The binder covered a surface of 8-oxo-dGTP diphosphatase from Legionellaceae where several strands lie beside a helix near the C-terminus. Leucine and aromatic side chains share this patch with polar and charged ones.

Target sequence: MKVAIAVIYNSEQQILITKRAAHIPHGGFWEFPGGKLESHETPEAALLREIKEEVGLDVIQYDFLSQIDEPREKDTLSLFVFLIHQFHGEAKRLESQADLMWVKPHELRQFQFPATNQSILTWIDEHFSSKIDNRAC

Starting 72-residue minibinder: QPALTEAQRRELRRLAREIFRERAAAGPAPSPLTWEENRALDRELRRRFGARVQQRARIFVIFSLVELRLAQ

Co-folded model of the target and the binder:
């Protein structure tokens, strides 16, 4: 299975996160927007389509961050992770999202994310490092 | 994968600034990095930092480049 995932970063250095509906698997958890590739679709095309469908943003500029491969019993889950840094429109809940927020990188740790997103959180934290948390001796 | 050290993060920020200035000096550079530019970056990061941290080093550089662009 192949999935495109977006770290959407705005000019105020905030990252877009969405909350899963309470009654679905992992309901109430937060996640980065994204979705499955269609059988003939590139990861880039899936990224643009899913972000428009889910949150209504028109993606203008993005960069590839990395691919995460998670082995599973029957297949491999491949996550294609992108950094979106220029877009048009206002983010909206256009599917079954319970909530949507723009969050400073240092605040992401206040939110509960699925295990599959933990590497992405580590990458963000590593770049934006909280100096305050690291001063305790 | 091992975490990036503070020394590695400082070096990566320095590298990102160098890449940013070279791209700006060559004229309007496309964003995102081209496929060829991404491969060249990956080879350089593997050479400088080794294979074990290359992925994290790449991601760090990409974030840094984007921030430099947005600060313009």
């Amino acid at each position: 299975m192949k999935v495109a995932i977006a770290v959407i970063y705005n000019s105020e250095q905030q990252i877009l996160i969405t909350k899963r509906a309470a009654h679905i698997p992992h309901g109430g958890f937060w996640e980065f927007p994204g979705g499955k590739l269609e059988s003939h679709e590139t990861p880039e095309a899936a990224l643009l389509r899913e972000i428009k469908e889910e949150v209504g943003l028109d993606v203008i500029q993005y960069d590839f961050l990395s691919q995460i491969d998670e082995p599973r019993e029957k297949d491999t889950l491949s996550l294609f992770v992108f950094l979106i840094h220029q877009f048009h429109g206002e983010a909206k809940r256009l599917e079954s999202q319970a909530d949507l927020m723009w969050v400073k990188p240092h605040e992401l740790r206040q939110f509960q994310f699925p295990a599959t997103n933990q590497s992405i959180l580590t990458w963000i934290d590593e770049h934006f490092s909280s100096k305050i948390d690291n001063r305790a001796c | 994968q091992p975490a990036l050290t503070e020394a590695q993060r400082r070096e990566l920020r320095r590298l990102a600034r160098e890449i940013f200035r070279e791209r700006a000096a060559a004229g309007p550079a496309p964003s995102p990095l081209t496929w060829e530019e991404n491969r060249a970056l990956d080879r350089e990061l593997r050479r400088r930092f080794g294979a074990r941290v290359q992925q994290r080093a790449r991601i760090f550089v990409i974030f840094s480049l984007v921030e430099l662009r947005l600060a313009q």

All structures and effects reported here come from computational prediction, not measurement.

The binder's third helix ran across the patch, placing I59, I62, F63 and V66 against a surface that included target L65, L83, W123 and F128. The starting design served as the current lead until a mutant displaced it.

The mutant F60L+E67V, both in helix 3, scored level with the current lead and was not kept. Leucine packed on target H127 as phenylalanine had. Valine could not make the glutamate's hydrogen bonds to target Y9 and H127 and only grazed K131 and R135, suggesting that those bonds contributed little net benefit.

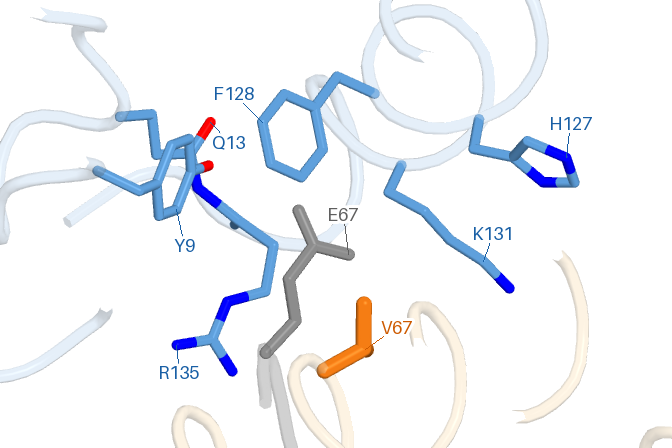
E67V near target Y9, H127 and K131, with the old side chain gray, the new one orange and target residues blue. In every panel, a dashed line is a polar contact in that particular model; some don't hold up in repeat predictions, and the text doesn't count them.

R58E+F63R, also in helix 3, was computed to be strongly unfavorable, and the binder could no longer be placed with confidence. R58 had hydrogen-bonded to the backbone of target F64 and L65, while F63 had packed among target L65, L83, H127 and F128. Glutamate cannot donate such bonds, and arginine brings charge to a largely nonpolar site. Either could have been responsible.

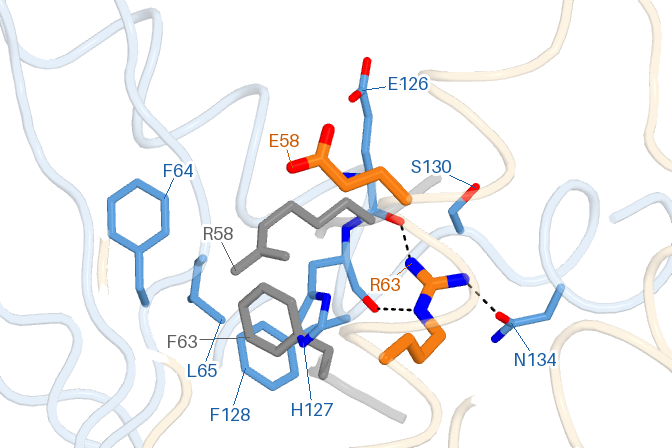
R58E+F63R with target F64, L65, H127 and F128.

S31I, in the loop before helix 2, left predicted binding unchanged and was set aside. Serine had brushed target Q61 and D63, and isoleucine brushed only Q61, so the added hydrophobic bulk apparently found little to cover.

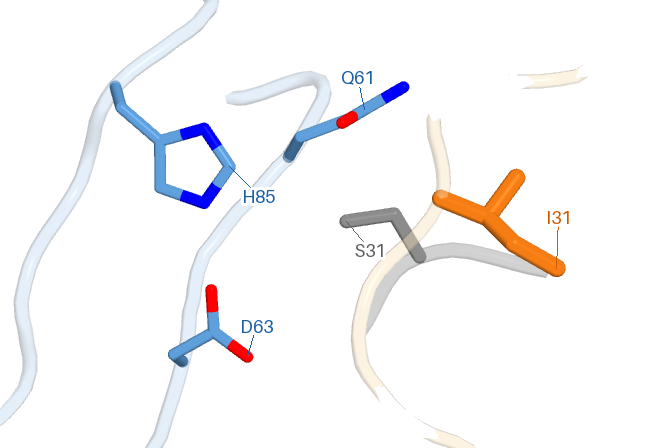
S31I beside target Q61, D63 and H85.

I62D, in helix 3, was predicted to destabilize the complex. Isoleucine had packed on target D63 and L65. Aspartate kept only L65, and the binder's loop residues P32 and L33 lost their contacts with target Y62 and D63. A carboxylate between a leucine and another acid plausibly suffered both poor solvation and repulsion.

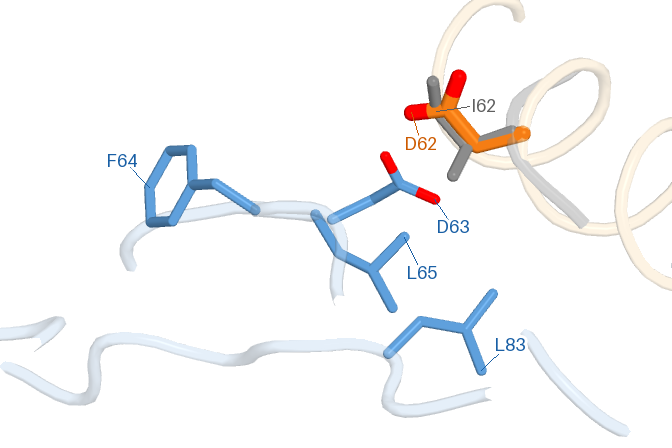
I62D with target D63, F64, L65 and L83.

The helix 3 edit R56T scored about the same as the current lead, which stayed in place. The arginine's salt bridge to target E126 gave way to a faint threonine contact. That ion pair seemed dispensable, as can happen when water competes for both charges.

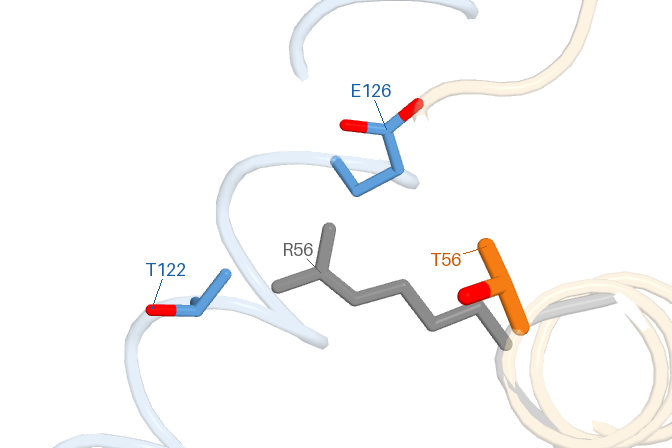
R56T near target T122 and E126.

With R58W+F63N in helix 3, predicted binding was far weaker, and no reliable arrangement of the complex emerged. Tryptophan replaced the flexible donor to the target backbone, and small, polar asparagine replaced the ring among target L65, L83, H127 and F128. Because the same two positions again changed together, their effects could not be separated.

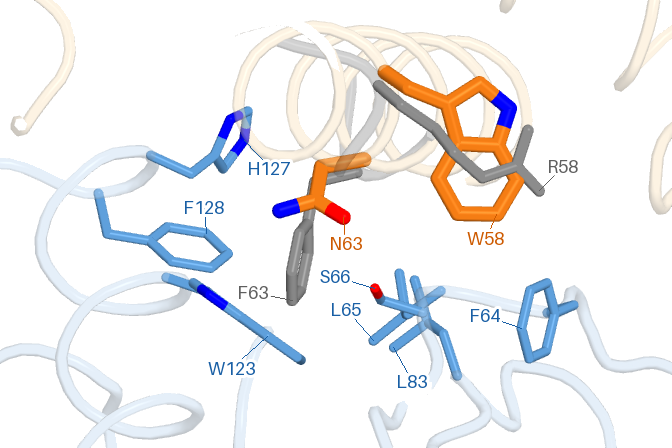
R58W+F63N laid onto the earlier design's pose, with target F64, L65, L83, H127 and F128.

R9Y+R58K, in helices 1 and 3, came out even in the prediction and was not adopted. Tyrosine packed on target S130, whereas R9 had just reached E126. K58 retained the hydrogen bond to the backbone of target L65 but lost that to F64. Arginine was thus not essential at 58, at least with another long, positive donor in its place.

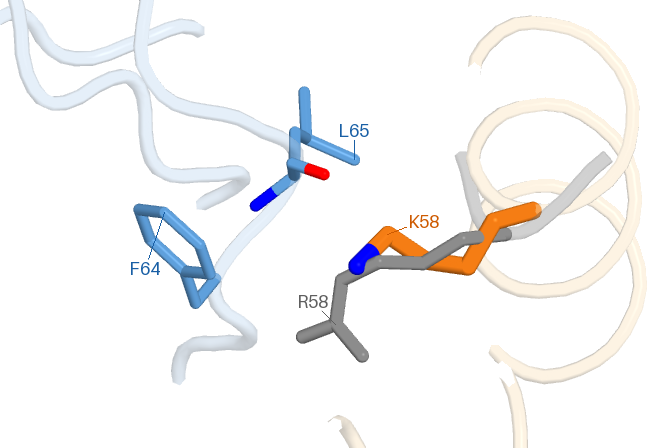
R58K beside target F64 and L65.

S31H+E67G, in the loop and helix 3, had no clear computed effect and was dropped. Neither new residue held a lasting target contact. Even removing the side chain at 67, with its bonds to target Y9 and H127, was tolerated, in agreement with the valine mutant.

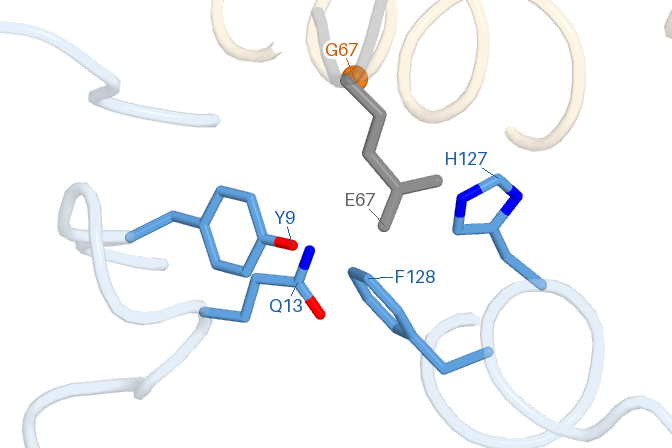
E67G with target Y9, Q13, H127 and F128.

The helix 3 pair F60H+E67D came out ahead in the prediction and became the current lead. H60 hydrogen-bonded to target H127, where phenylalanine had only packed. D67 preserved the bonds to target Y9 and H127 and added a salt bridge to K131. The shorter acid may have fitted this polar cluster better, although this mutant alone could not assign the gain.

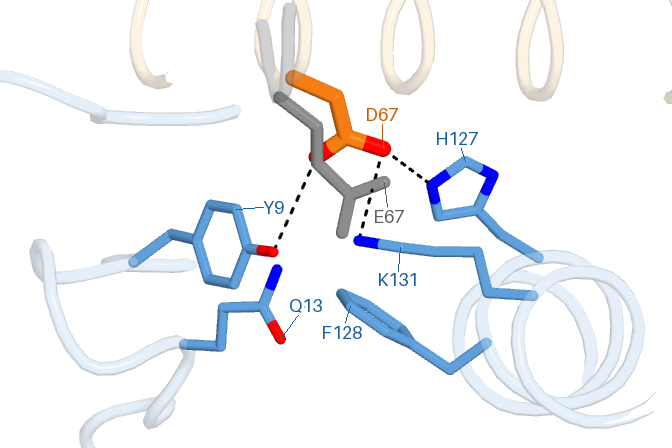
E67D among target Y9, Q13, H127 and K131.

H60L, in helix 3, was computed to be neutral, so histidine stayed. Leucine gave up the hydrogen bond to target H127 and made only slight contact with it, which argued against that bond being the main source of the preceding gain.

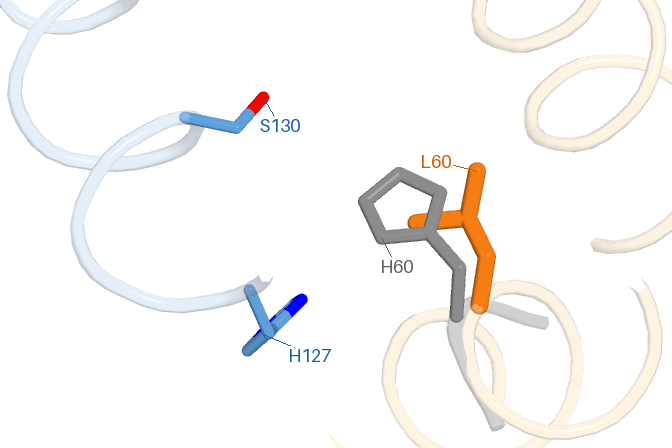
H60L near target H127 and S130.

Predicted binding was stronger for R9K+N38R, in helices 1 and 2, and both edits were carried forward. R9 had packed on target S130, while K9 packed on E126 and hydrogen-bonded to its backbone. Binder L4 also regained contacts with E126 that it had lost in F60H+E67D. Meanwhile, R38 lost the asparagine's packing on target F64, and binder W35 let go of target E44 and F64. A better seating of helix 1 was a plausible explanation, but neither edit was tested alone.

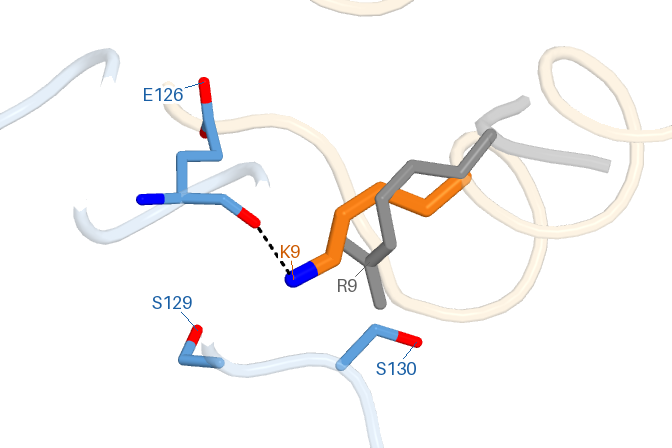
R9K beside target E126, S129 and S130.

The helix 3 reversion H60F scored neither above nor below the current lead and was not retained. Phenylalanine packed on target H127 without the histidine's hydrogen bond. With three side chains behaving alike at 60, D67 looked the likelier contributor in F60H+E67D.

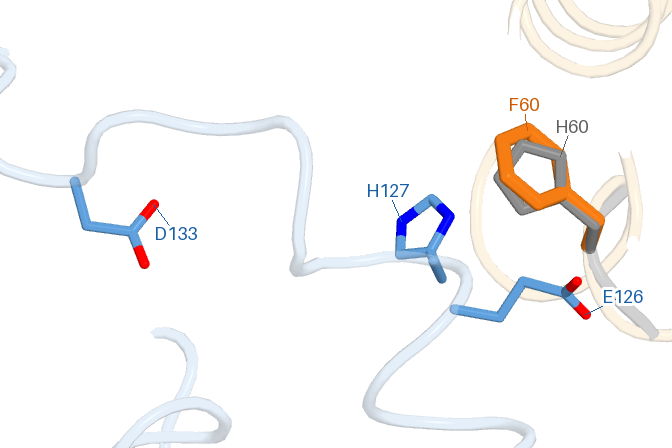
H60F with target E126, H127 and D133.

K9E+I62M, in helices 1 and 3, fell far behind in the prediction. E9 lost the lysine's hydrogen bond and packing at target E126, and binder L4 came away too. M62 still packed on target D63 and L65. Repulsion between binder E9 and target E126 was a reasonable suspect, though a poorer fit of unbranched methionine could not be excluded.

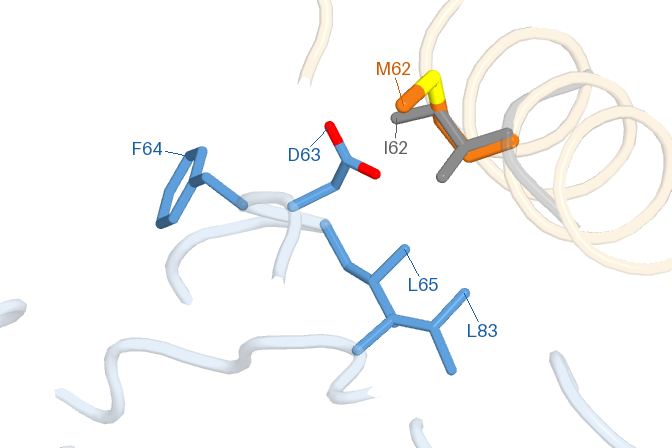
I62M with target D63, F64, L65 and L83.

The loop edit P28K was predicted to stabilize the complex, and this mutant became the current lead. Neither proline nor lysine held a steady contact with the target. Elsewhere, binder P32 gained packing on target Q61, and binder F63 lost it on L65. Removing proline may have let the loop settle differently, but the contacts did not explain the improvement.

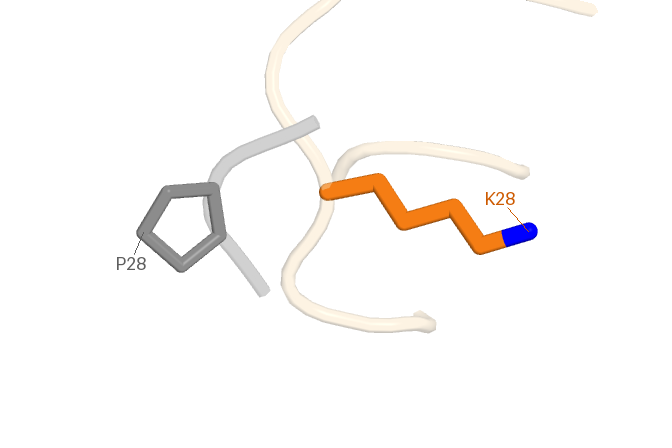
P28K, with no target residue close enough to be drawn.

S64L, in helix 3, made no appreciable difference to predicted binding and was left out. Leucine packed on target H127, which serine had scarcely reached. Binder H60, F63 and D67 already engaged that residue, so further coverage may have had little to add.

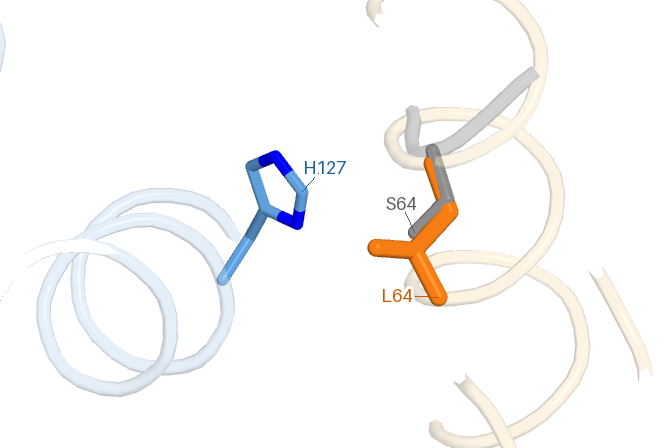
S64L beside target H127.

For E6R, in helix 1, the prediction was a tie, and the current lead stood. Glutamate had skimmed target N134, and arginine skimmed D133 without forming a salt bridge. The position was probably too peripheral for its charge to matter.

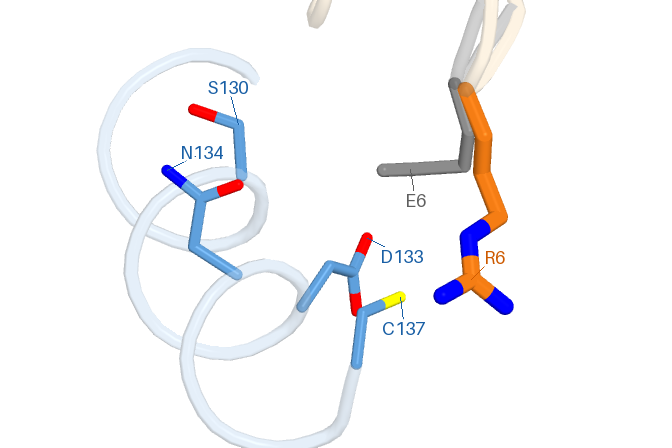
E6R near target S130, D133 and N134.

The loop edit S31P also scored on a par with the current lead and was not kept. Serine had lightly touched target Q61, D63 and H85. Proline packed on H85, as did neighboring binder P32, while binder D67 lost its salt bridge to target K131. These changes may have offset each other, or each may have mattered little.

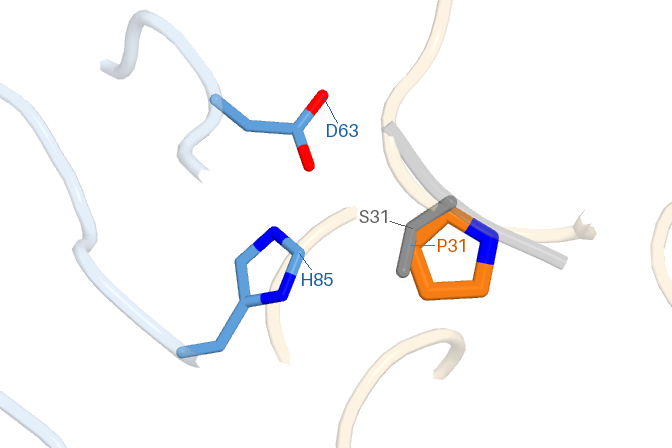
S31P with target D63 and H85.

The best design overall was the mutant that added P28K, carrying R9K+P28K+N38R+F60H+E67D in all. It scored far above the starting design, and its interface was predicted with confidence.

Final sequence: QPALTEAQKRELRRLAREIFRERAAAGKAPSPLTWEERRALDRELRRRFGARVQQRARIHVIFSLVDLRLAQ

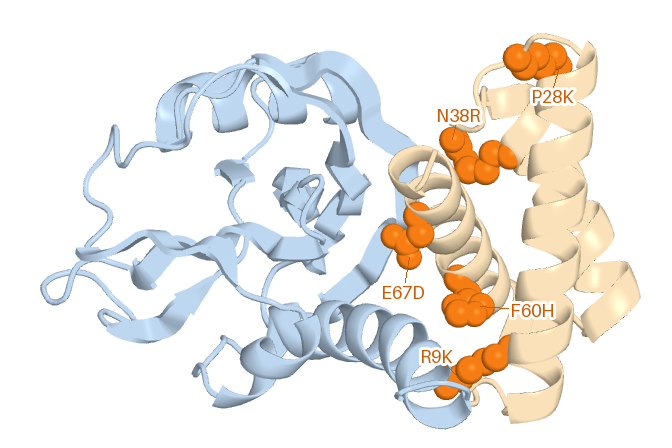
The whole final complex, with the target pale blue, the binder pale orange and side chains that differ from the start as orange spheres.

For this target, the predictions favored a helix with a hydrophobic face. In the final model, binder I59 lay on target L65 and W123, I62 on D63 and L65, F63 on L83, H127 and F128, and V66 on Y9, L83 and H85. Edits supported isoleucine over aspartate at 62 and, less directly, an aromatic ring at 63, while 59 and 66 went untested. Beside this face, binder position 58 accepted arginine or lysine as a donor to the backbone of target L65.

At the polar margins, the favored combination placed lysine at binder position 9 against target E126, and aspartate at 67 among target Y9, Q13, H127 and K131. Both arrived with a second edit: H60 proved replaceable, while R38, which packed on target F64 in the final model, was never assessed alone. Lysine was preferred to proline at binder position 28 despite making no steady contact. Binder positions 6, 31, 56, 60 and 64 tolerated the substitutions tried, and extra packing there brought no predicted gain. The changes to avoid were an acid at 62, a polar or charged residue at 63 together with loss of the basic residue at 58, and an acid at 9 together with methionine at 62.